# Tuning a nanobody against SdhE

How can a binder cover greasy side chains without stranding the charges between them? This site on the FAD assembly factor SdhE from Reinekea poses that problem: its helices mix leucines and tyrosines with acidic and basic residues.

Target: MLELDVILLPFTEKRYRDLSPEDQRDYHALINCEDQDLFNWFMEKAVCPDPSIRRMVNLVLEHARQG

Starting nanobody: QVQLQESGGGLVQAGGSLRLSCAASGSFSKMLISGWYRQAPGKQRELLASIDSDGRTNYADSVKDRFTISRDNAKNTVYLQINSLKPEDTAVYYCNSLAQLDGGRLRAYWGQGTQVTVSS

A model of the two together, with the target as the first chain:
């Protein structure tokens, strides 16, 4: 099982504070999504239909890949 | 589940001060980042201040000289001291926390808000 906190926690601790207020609200929406949806989006098995949440998924993935 | 409850709002004259509190309760292991927002009628909710688990703070330029965020980890409570209040500070003030739950999962929570009204 994918541990979502392994992907989300580094972003939350290191990158979140630098987001605009709008992006912070979108991040709140992302982390409250259902675990199965988050898993599918982070594993790139599905694309989130909501553009603002999809953008946050991509920011989290970019952060994870830069580490 | 986590619940956030704001308190400390009310009616105050311009130049006055209030201390807002946001108490967290429920099942969680750690509050990672907490923030205070406000929303005036007809406007979008705006971030005022945030504090992370290391105690680092950030402030919006509009409030940086008048507002102070702090936290008391023993009480799981975040405070916003709001000084030199102006009529344009009138809004509903909301706290928000990004918490790590007992199972390790991250969640974001909002309080129901507390009204601050500043008379001239």
């Amino acid at each position: 099982m994918l541990e979502l906190d392994v992907i989300l926690l580094p972003f939350t601790e290191k990158r979140y504070r630098d987001l605009s207020p709008e992006d912070q609200r979108d991040y709140h929406a992302l982390i409250n999504c259902e675990d199965q949806d988050l898993f599918n989006w982070f594993m790139e098995k599905a694309v989130c239909p909501d553009p603002s949440i999809r953008r946050m998924v991509n920011l989290v993935l970019e952060h994870a890949r830069q580490g | 589940q986590v619940q956030l409850q704001e308190s400390g709002g009310g009616l105050v004259q311009a130049g006055g001060s209030l201390r807002l509190s946001c108490a967290a309760s429920g099942s969680f292991s750690k509050m990672l980042i907490s923030g205070w927002y406000r929303q005036a009628p007809g406007k979008q909710r705006e971030l005022l201040a945030s504090i992370d688990s290391d105690g680092r703070t950030n402030y919006a330029d509009s409030v940086k000289d008048r507002f102070t965020i702090s936290r008391d980890n023993a009480k799981n409570t975040v405070y916003l001291q709001i000084n030199s209040l102006k009529p344009e500070d009138t809004a509903v003030y909301y706290c928000n926390s990004l918490a790590q739950l007992d199972g390790g999962r991250l969640r974001a929570y909002w309080g129901q808000g507390t009204q601050v009204t500043v008379s001239s």

All structures and binding effects here are computed, not measured, and may be mistaken. Numbering is sequential along each chain, not by an antibody scheme, and residues are the binder's unless marked as the target's. Each mutant is built on and compared with the incumbent, the best design so far.

## G104N+R105K+R107L

Problem: Could you kindly tell me whether G104N+R105K+R107L improves predicted affinity?

Solution: No, predicted affinity drops sharply, and no reliable pose emerges. Both CDR3 arginines originally form salt bridges with target Asp35 and hydrogen-bond to the target's backbone. Lysine keeps the charge but leucine cannot, which may contribute.

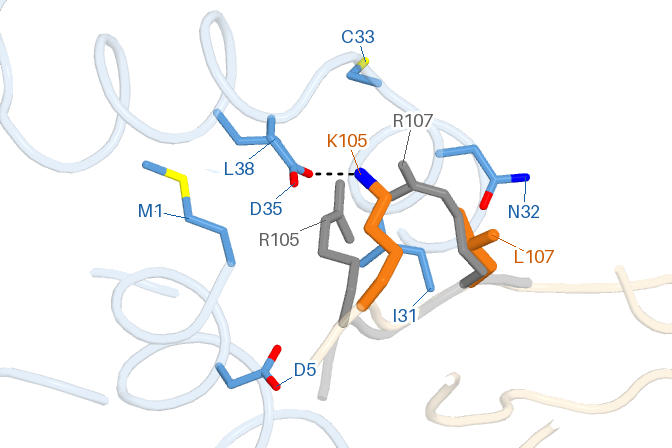
R105K+R107L near target Ile31 and Asp35, with old side chains gray, new ones orange and target residues blue. Each close-up shows one of several predicted models, with close polar atoms joined by dashes; the discussion ignores those that don't recur across predictions.

## R56Q+L106Y+R107N

Problem: Would I regret ordering R56Q+L106Y+R107N?

Solution: Probably; predicted binding gets far worse. With the pose uncertain, one can only suspect that tyrosine fits poorly where Leu106 meets target Leu8, Leu9 and Thr12, or that Arg107's charge is missed.

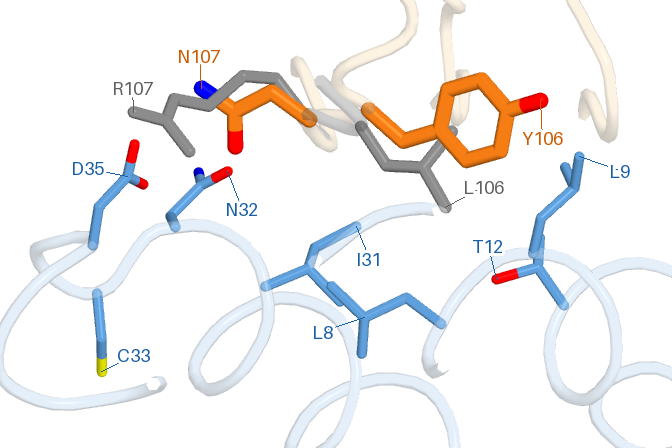
L106Y+R107N laid onto the earlier pose, near target Leu9 and Asp35.

## D52N+N58H+L106K

Problem: Should I expect D52N+N58H+L106K to boost binding?

Solution: No, expect a steep decline, with no dependable pose. Asp52 and Asn58 only graze target Arg17 to begin with, so the likelier cause is lysine bringing charge to Leu106's greasy patch.

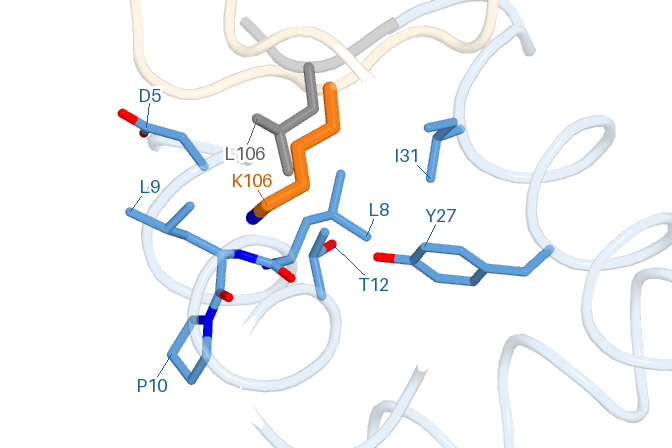
L106K laid onto the earlier pose, near target Leu8 and Leu9.

## I33M+D52A+N58D+R105H

Problem: I'd be obliged to know whether I33M+D52A+N58D+R105H improves modelled affinity.

Solution: No, modelled affinity drops. Met33 adds contact with target Arg17, but His105 offers target Asp35 a hydrogen bond in place of a salt bridge and loses Arg105's backbone bonds, plausibly a poor trade.

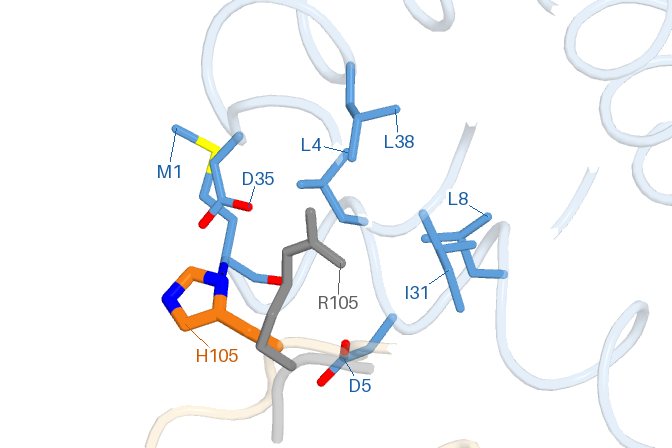
R105H near target Leu4, Ile31 and Asp35.

## L98R+G104V

Problem: Is L98R+G104V something I'd regret ordering?

Solution: Probably; computed binding gets far worse, and the pose is unresolved. Leu98 nestles among target Tyr16, Tyr27, His28 and Ile31, where burying an arginine should be costly. Valine may also restrict the loop.

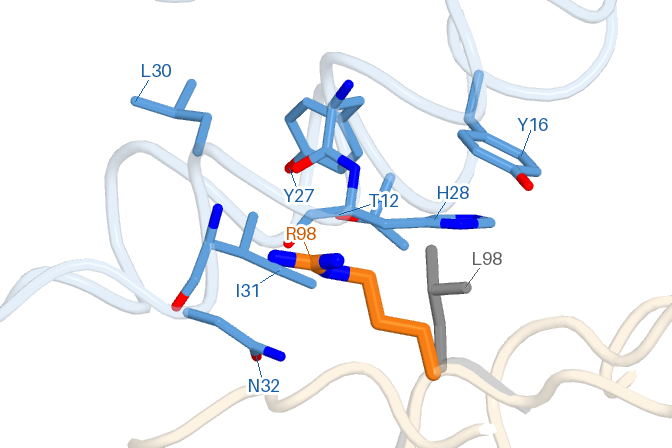
L98R laid onto the earlier pose, near target Tyr16, Tyr27 and Ile31.

## L32S+R56N+L98A+A108Q

Problem: Should I expect a boost from L32S+R56N+L98A+A108Q?

Solution: No, expect a large decline in binding, without a trustworthy pose. Two interface leucines shrink, while glutamine may crowd Ala108's place against target His28 and Ile31. The effects cannot be separated.

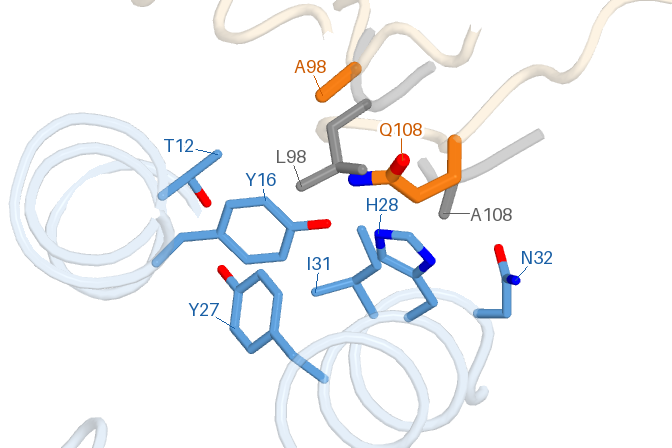
A108Q+L98A near target Tyr16, His28 and Ile31.

## I33L+R56S

Problem: Could you tell me whether I33L+R56S improves predicted affinity?

Solution: Yes, predicted affinity improves. Ile33 leans only on target Tyr16, whereas Leu33, in a shifted pose, also reaches target Thr12, Tyr27 and His28. Ser56 removes a positive charge beside target Arg17. Better fit and less repulsion may both help, and this mutant becomes the incumbent.

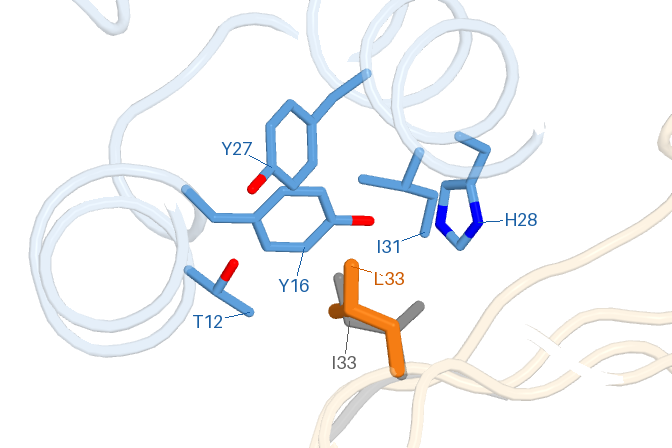
I33L near target Tyr16, Tyr27 and His28, with the old binder laid onto the new pose.

## K30R+D52L+G104R

Problem: Would I regret ordering K30R+D52L+G104R?

Solution: No, it improves predicted binding. Arg30 preserves Lys30's salt bridge with target Glu13, and Arg104 makes no lasting contact. Leu52 extends Asp52's contact with target Tyr16 to Thr12, suggesting that this spot suits a nonpolar group. All three mutations carry forward.

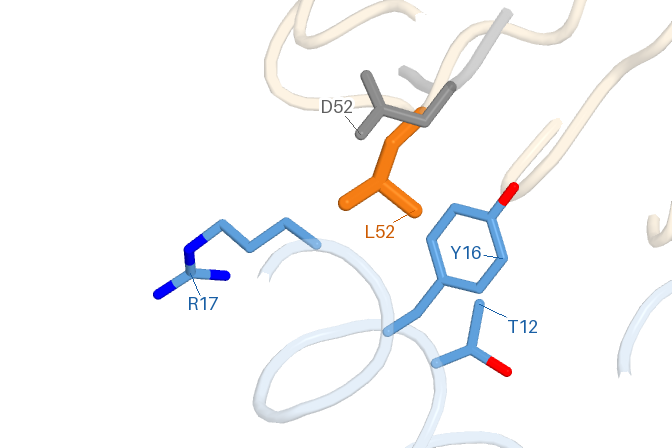
D52L near target Thr12, Tyr16 and Arg17.

## R30T+L33M+S56A

Problem: Should I expect R30T+L33M+S56A to boost binding?

Solution: No, expect a sharp decline. Met33 keeps Leu33's partners, and position 56 remains peripheral. The clearest loss is the salt bridge to target Glu13, which short, neutral Thr30 cannot make.

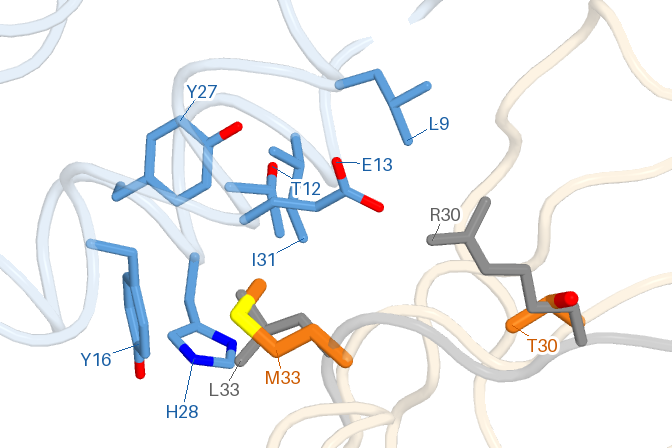
L33M+R30T near target Glu13, Tyr16 and Tyr27.

## L98F+L106M+R107K

Problem: I'd be grateful to know whether L98F+L106M+R107K improves computed affinity.

Solution: No, computed affinity drops. Phe98 gains target Leu8 as Met106 loses it, and Lys107 only brushes target Asp35. Keeping the charge evidently does not guarantee arginine's salt bridge.

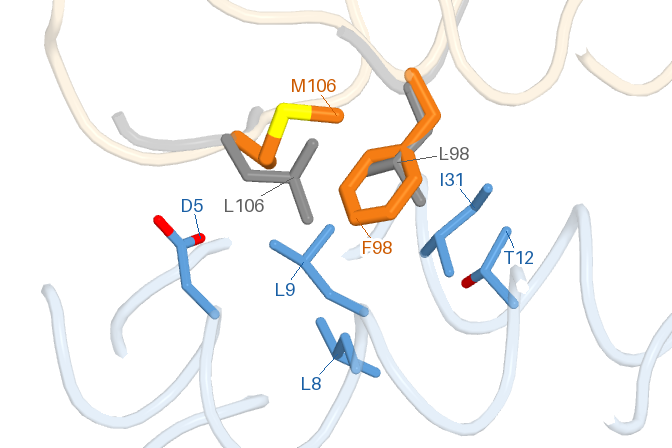
L106M+L98F near target Leu8, Leu9 and Ile31.

## S50T+L98H

Problem: Is S50T+L98H an order I'd regret?

Solution: Probably; modelled binding gets far worse. Thr50 retains serine's contacts, including a hydrogen bond to target Tyr16. His98 bonds to target Asn32 but leaves Thr12, and neighbouring leucines lose contacts, so polarity here may loosen the nonpolar cluster.

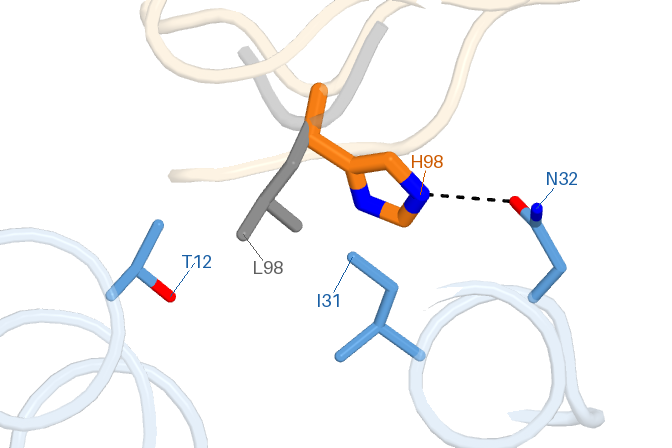
L98H near target Thr12, Ile31 and Asn32.

## R105W+L106R

Problem: Should I expect a boost from R105W+L106R?

Solution: No, expect a large decline in binding. Trp105 finds target Leu9, replacing an arginine that now hardly engages. Arg106, however, abandons leucine's hold on target Asp5, Leu8 and Leu9, probably the greater cost.

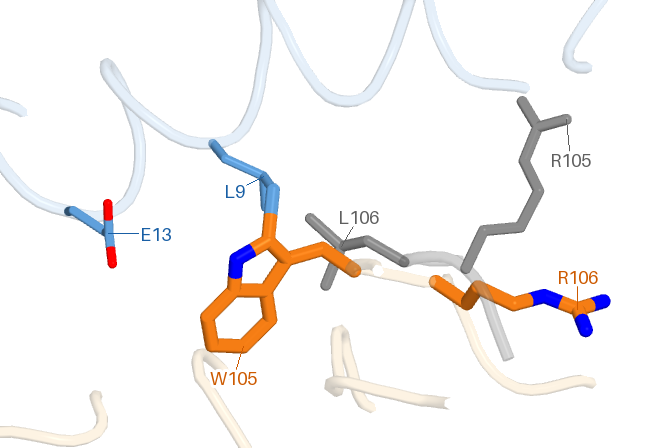
R105W+L106R near target Leu9 and Glu13, with the old binder laid onto the new pose.

## R105W+A108Y

Problem: Could you kindly say whether R105W+A108Y improves predicted affinity?

Solution: No, predicted affinity drops. Trp105 now rests on target Met1 and Leu2, and Tyr108 adds contacts with target His28 and Ile31. Asn96 loses its hydrogen bond to target Asn32, but the contacts do not clearly explain the decline.

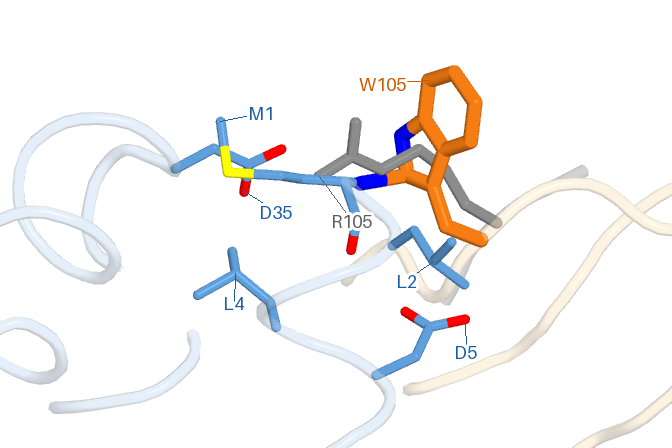
R105W near target Met1, Leu2 and Asp35.

## F28V+M31I+N58F+G103D

Problem: Would I regret ordering F28V+M31I+N58F+G103D?

Solution: No, it improves computed binding. Only position 58 touches the target steadily: asparagine's contact with target Pro21 and hydrogen bond to Gln24 give way to a ring against target Tyr16, Arg17 and Gln24. That broader surface may help, though it is not tested alone. All four mutations join the incumbent.

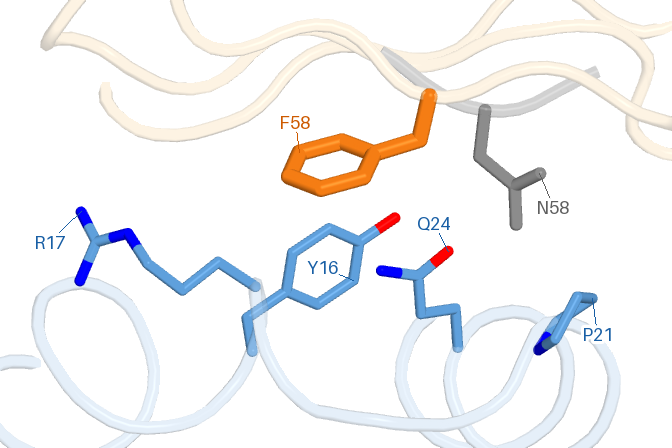
N58F near target Tyr16, Arg17 and Gln24.

## L32G+S53R+A99I

Problem: Should I expect L32G+S53R+A99I to boost binding?

Solution: Yes, a boost is predicted. Gly32 surrenders leucine's contacts with target Leu9, Thr12 and Glu13, and neither Arg53 nor Ile99 engages steadily. New hydrogen bonds join Ser56 to target Arg17 and Gln100 to target Asp5, so the benefit may be indirect. This mutant takes over.

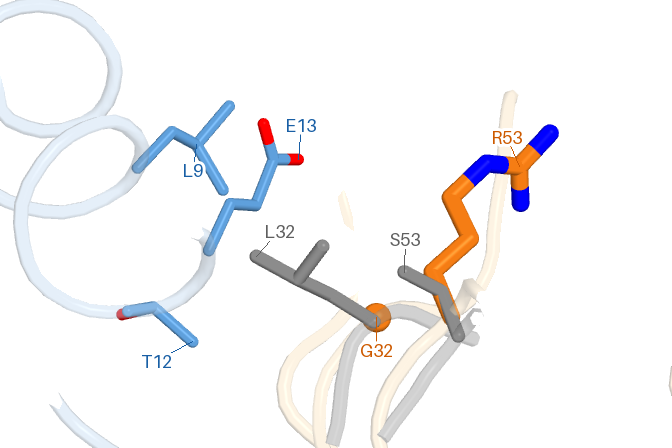
L32G+S53R near target Leu9, Thr12 and Glu13.

## V28I+L52N+Q100L+D102R

Problem: I'd be obliged to know whether V28I+L52N+Q100L+D102R improves modelled affinity.

Solution: No, modelled affinity drops. Asn52 swaps leucine's packing against target Thr12, Tyr16 and Arg17 for a hydrogen bond to Thr12's backbone. Leu100 reaches target Leu9 but forfeits the bond to Asp5. Either exchange could hurt; positions 28 and 102 stay off the interface.

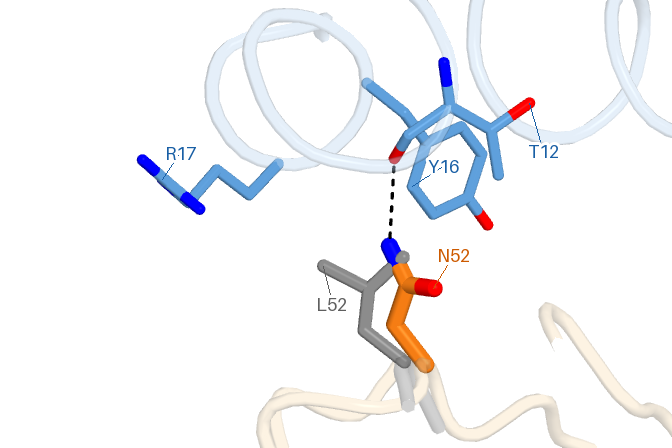
L52N near target Thr12, Tyr16 and Arg17.

## L33M+R104N+A108V

Problem: Is L33M+R104N+A108V something I'd regret ordering?

Solution: Probably; predicted binding gets worse. Met33 again keeps leucine's partners, and position 104 stays marginal. Val108 loses contact with target Asn32, as does Trp110's hydrogen bond, hinting that extra bulk fits poorly here.

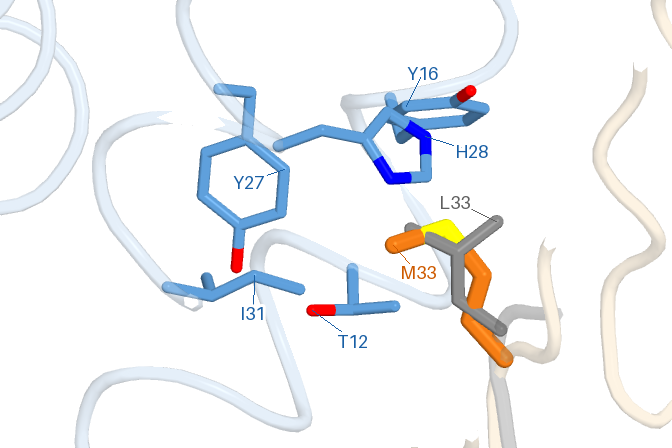
L33M near target Tyr16, Tyr27 and His28.

## R30K+L33F

Problem: Should I expect a boost from R30K+L33F?

Solution: No, expect a steep decline in binding. Phe33 additionally reaches target Ile31, but Leu52 loses target Thr12 and Lys30 misses target Glu13. Lysine makes that salt bridge in an earlier incumbent, so the bulkier ring may be disturbing its surroundings.

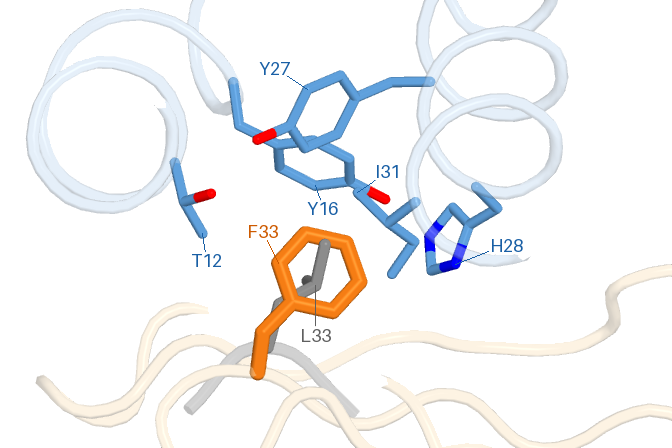
L33F near target Thr12, Tyr16 and Ile31.

## F58M+Q100K+L106E

Problem: Could you tell me whether F58M+Q100K+L106E improves computed affinity?

Solution: No, computed affinity drops sharply, even though Lys100 forms a salt bridge with target Asp5. Met58 loses target Gln24, and Arg30's salt bridge breaks. Glu106 gives up target Leu4 and Leu8 and brings negative charge near Asp5, probably a poor match.

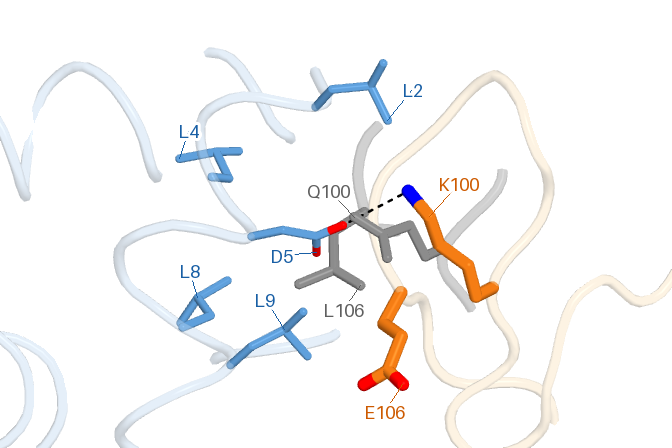
L106E+Q100K near target Leu4, Asp5 and Leu8.

## What this target wants

The best design combines I33L+R56S, K30R+D52L+G104R, F28V+M31I+N58F+G103D and L32G+S53R+A99I. It is predicted to bind far better than the start, with a confidently modelled interface.

Final nanobody: QVQLQESGGGLVQAGGSLRLSCAASGSVSRIGLSGWYRQAPGKQRELLASILRDGSTFYADSVKDRFTISRDNAKNTVYLQINSLKPEDTAVYYCNSLIQLDDRRLRAYWGQGTQVTVSS

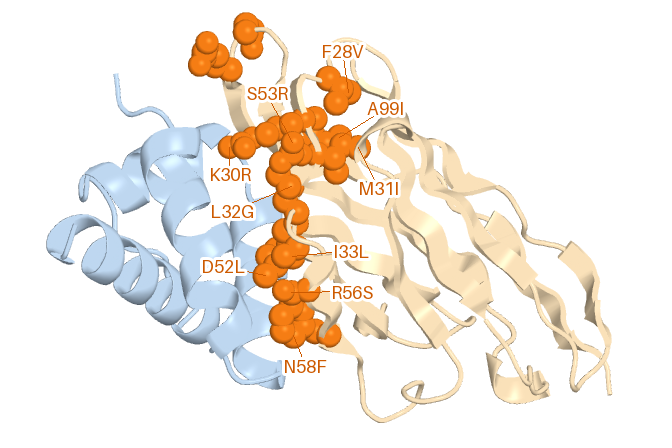
The final complex, with the target pale blue, the binder pale orange and side chains that differ from the start as orange spheres.

The predictions favor a nonpolar centre: Leu33, Leu52 and Phe58 around target Tyr16, Leu98 against target Ile31, and Leu106 on target Leu4, Leu8 and Leu9. Small Ala108 fits beside target Ile31 and Asn32, while framework Leu47 covers target Arg25 and His28.

Around that centre they favor complementary charges, with Arg30 facing target Glu13, Arg107 facing target Asp35 and Asp54 facing target Arg17. Neutral polar groups complete the rim: Ser50, Ser56, Gln100 and Tyr37 hydrogen-bond to target Tyr16, Arg17, Asp5 and His28 respectively, and Asn96 and Trp110 to target Asn32.

They disfavor charged or polar residues at 98 and 106, larger ones at 33 and 108, and losing the salt bridges from 30 and 107. Because every mutant changes several positions, these preferences remain inferences.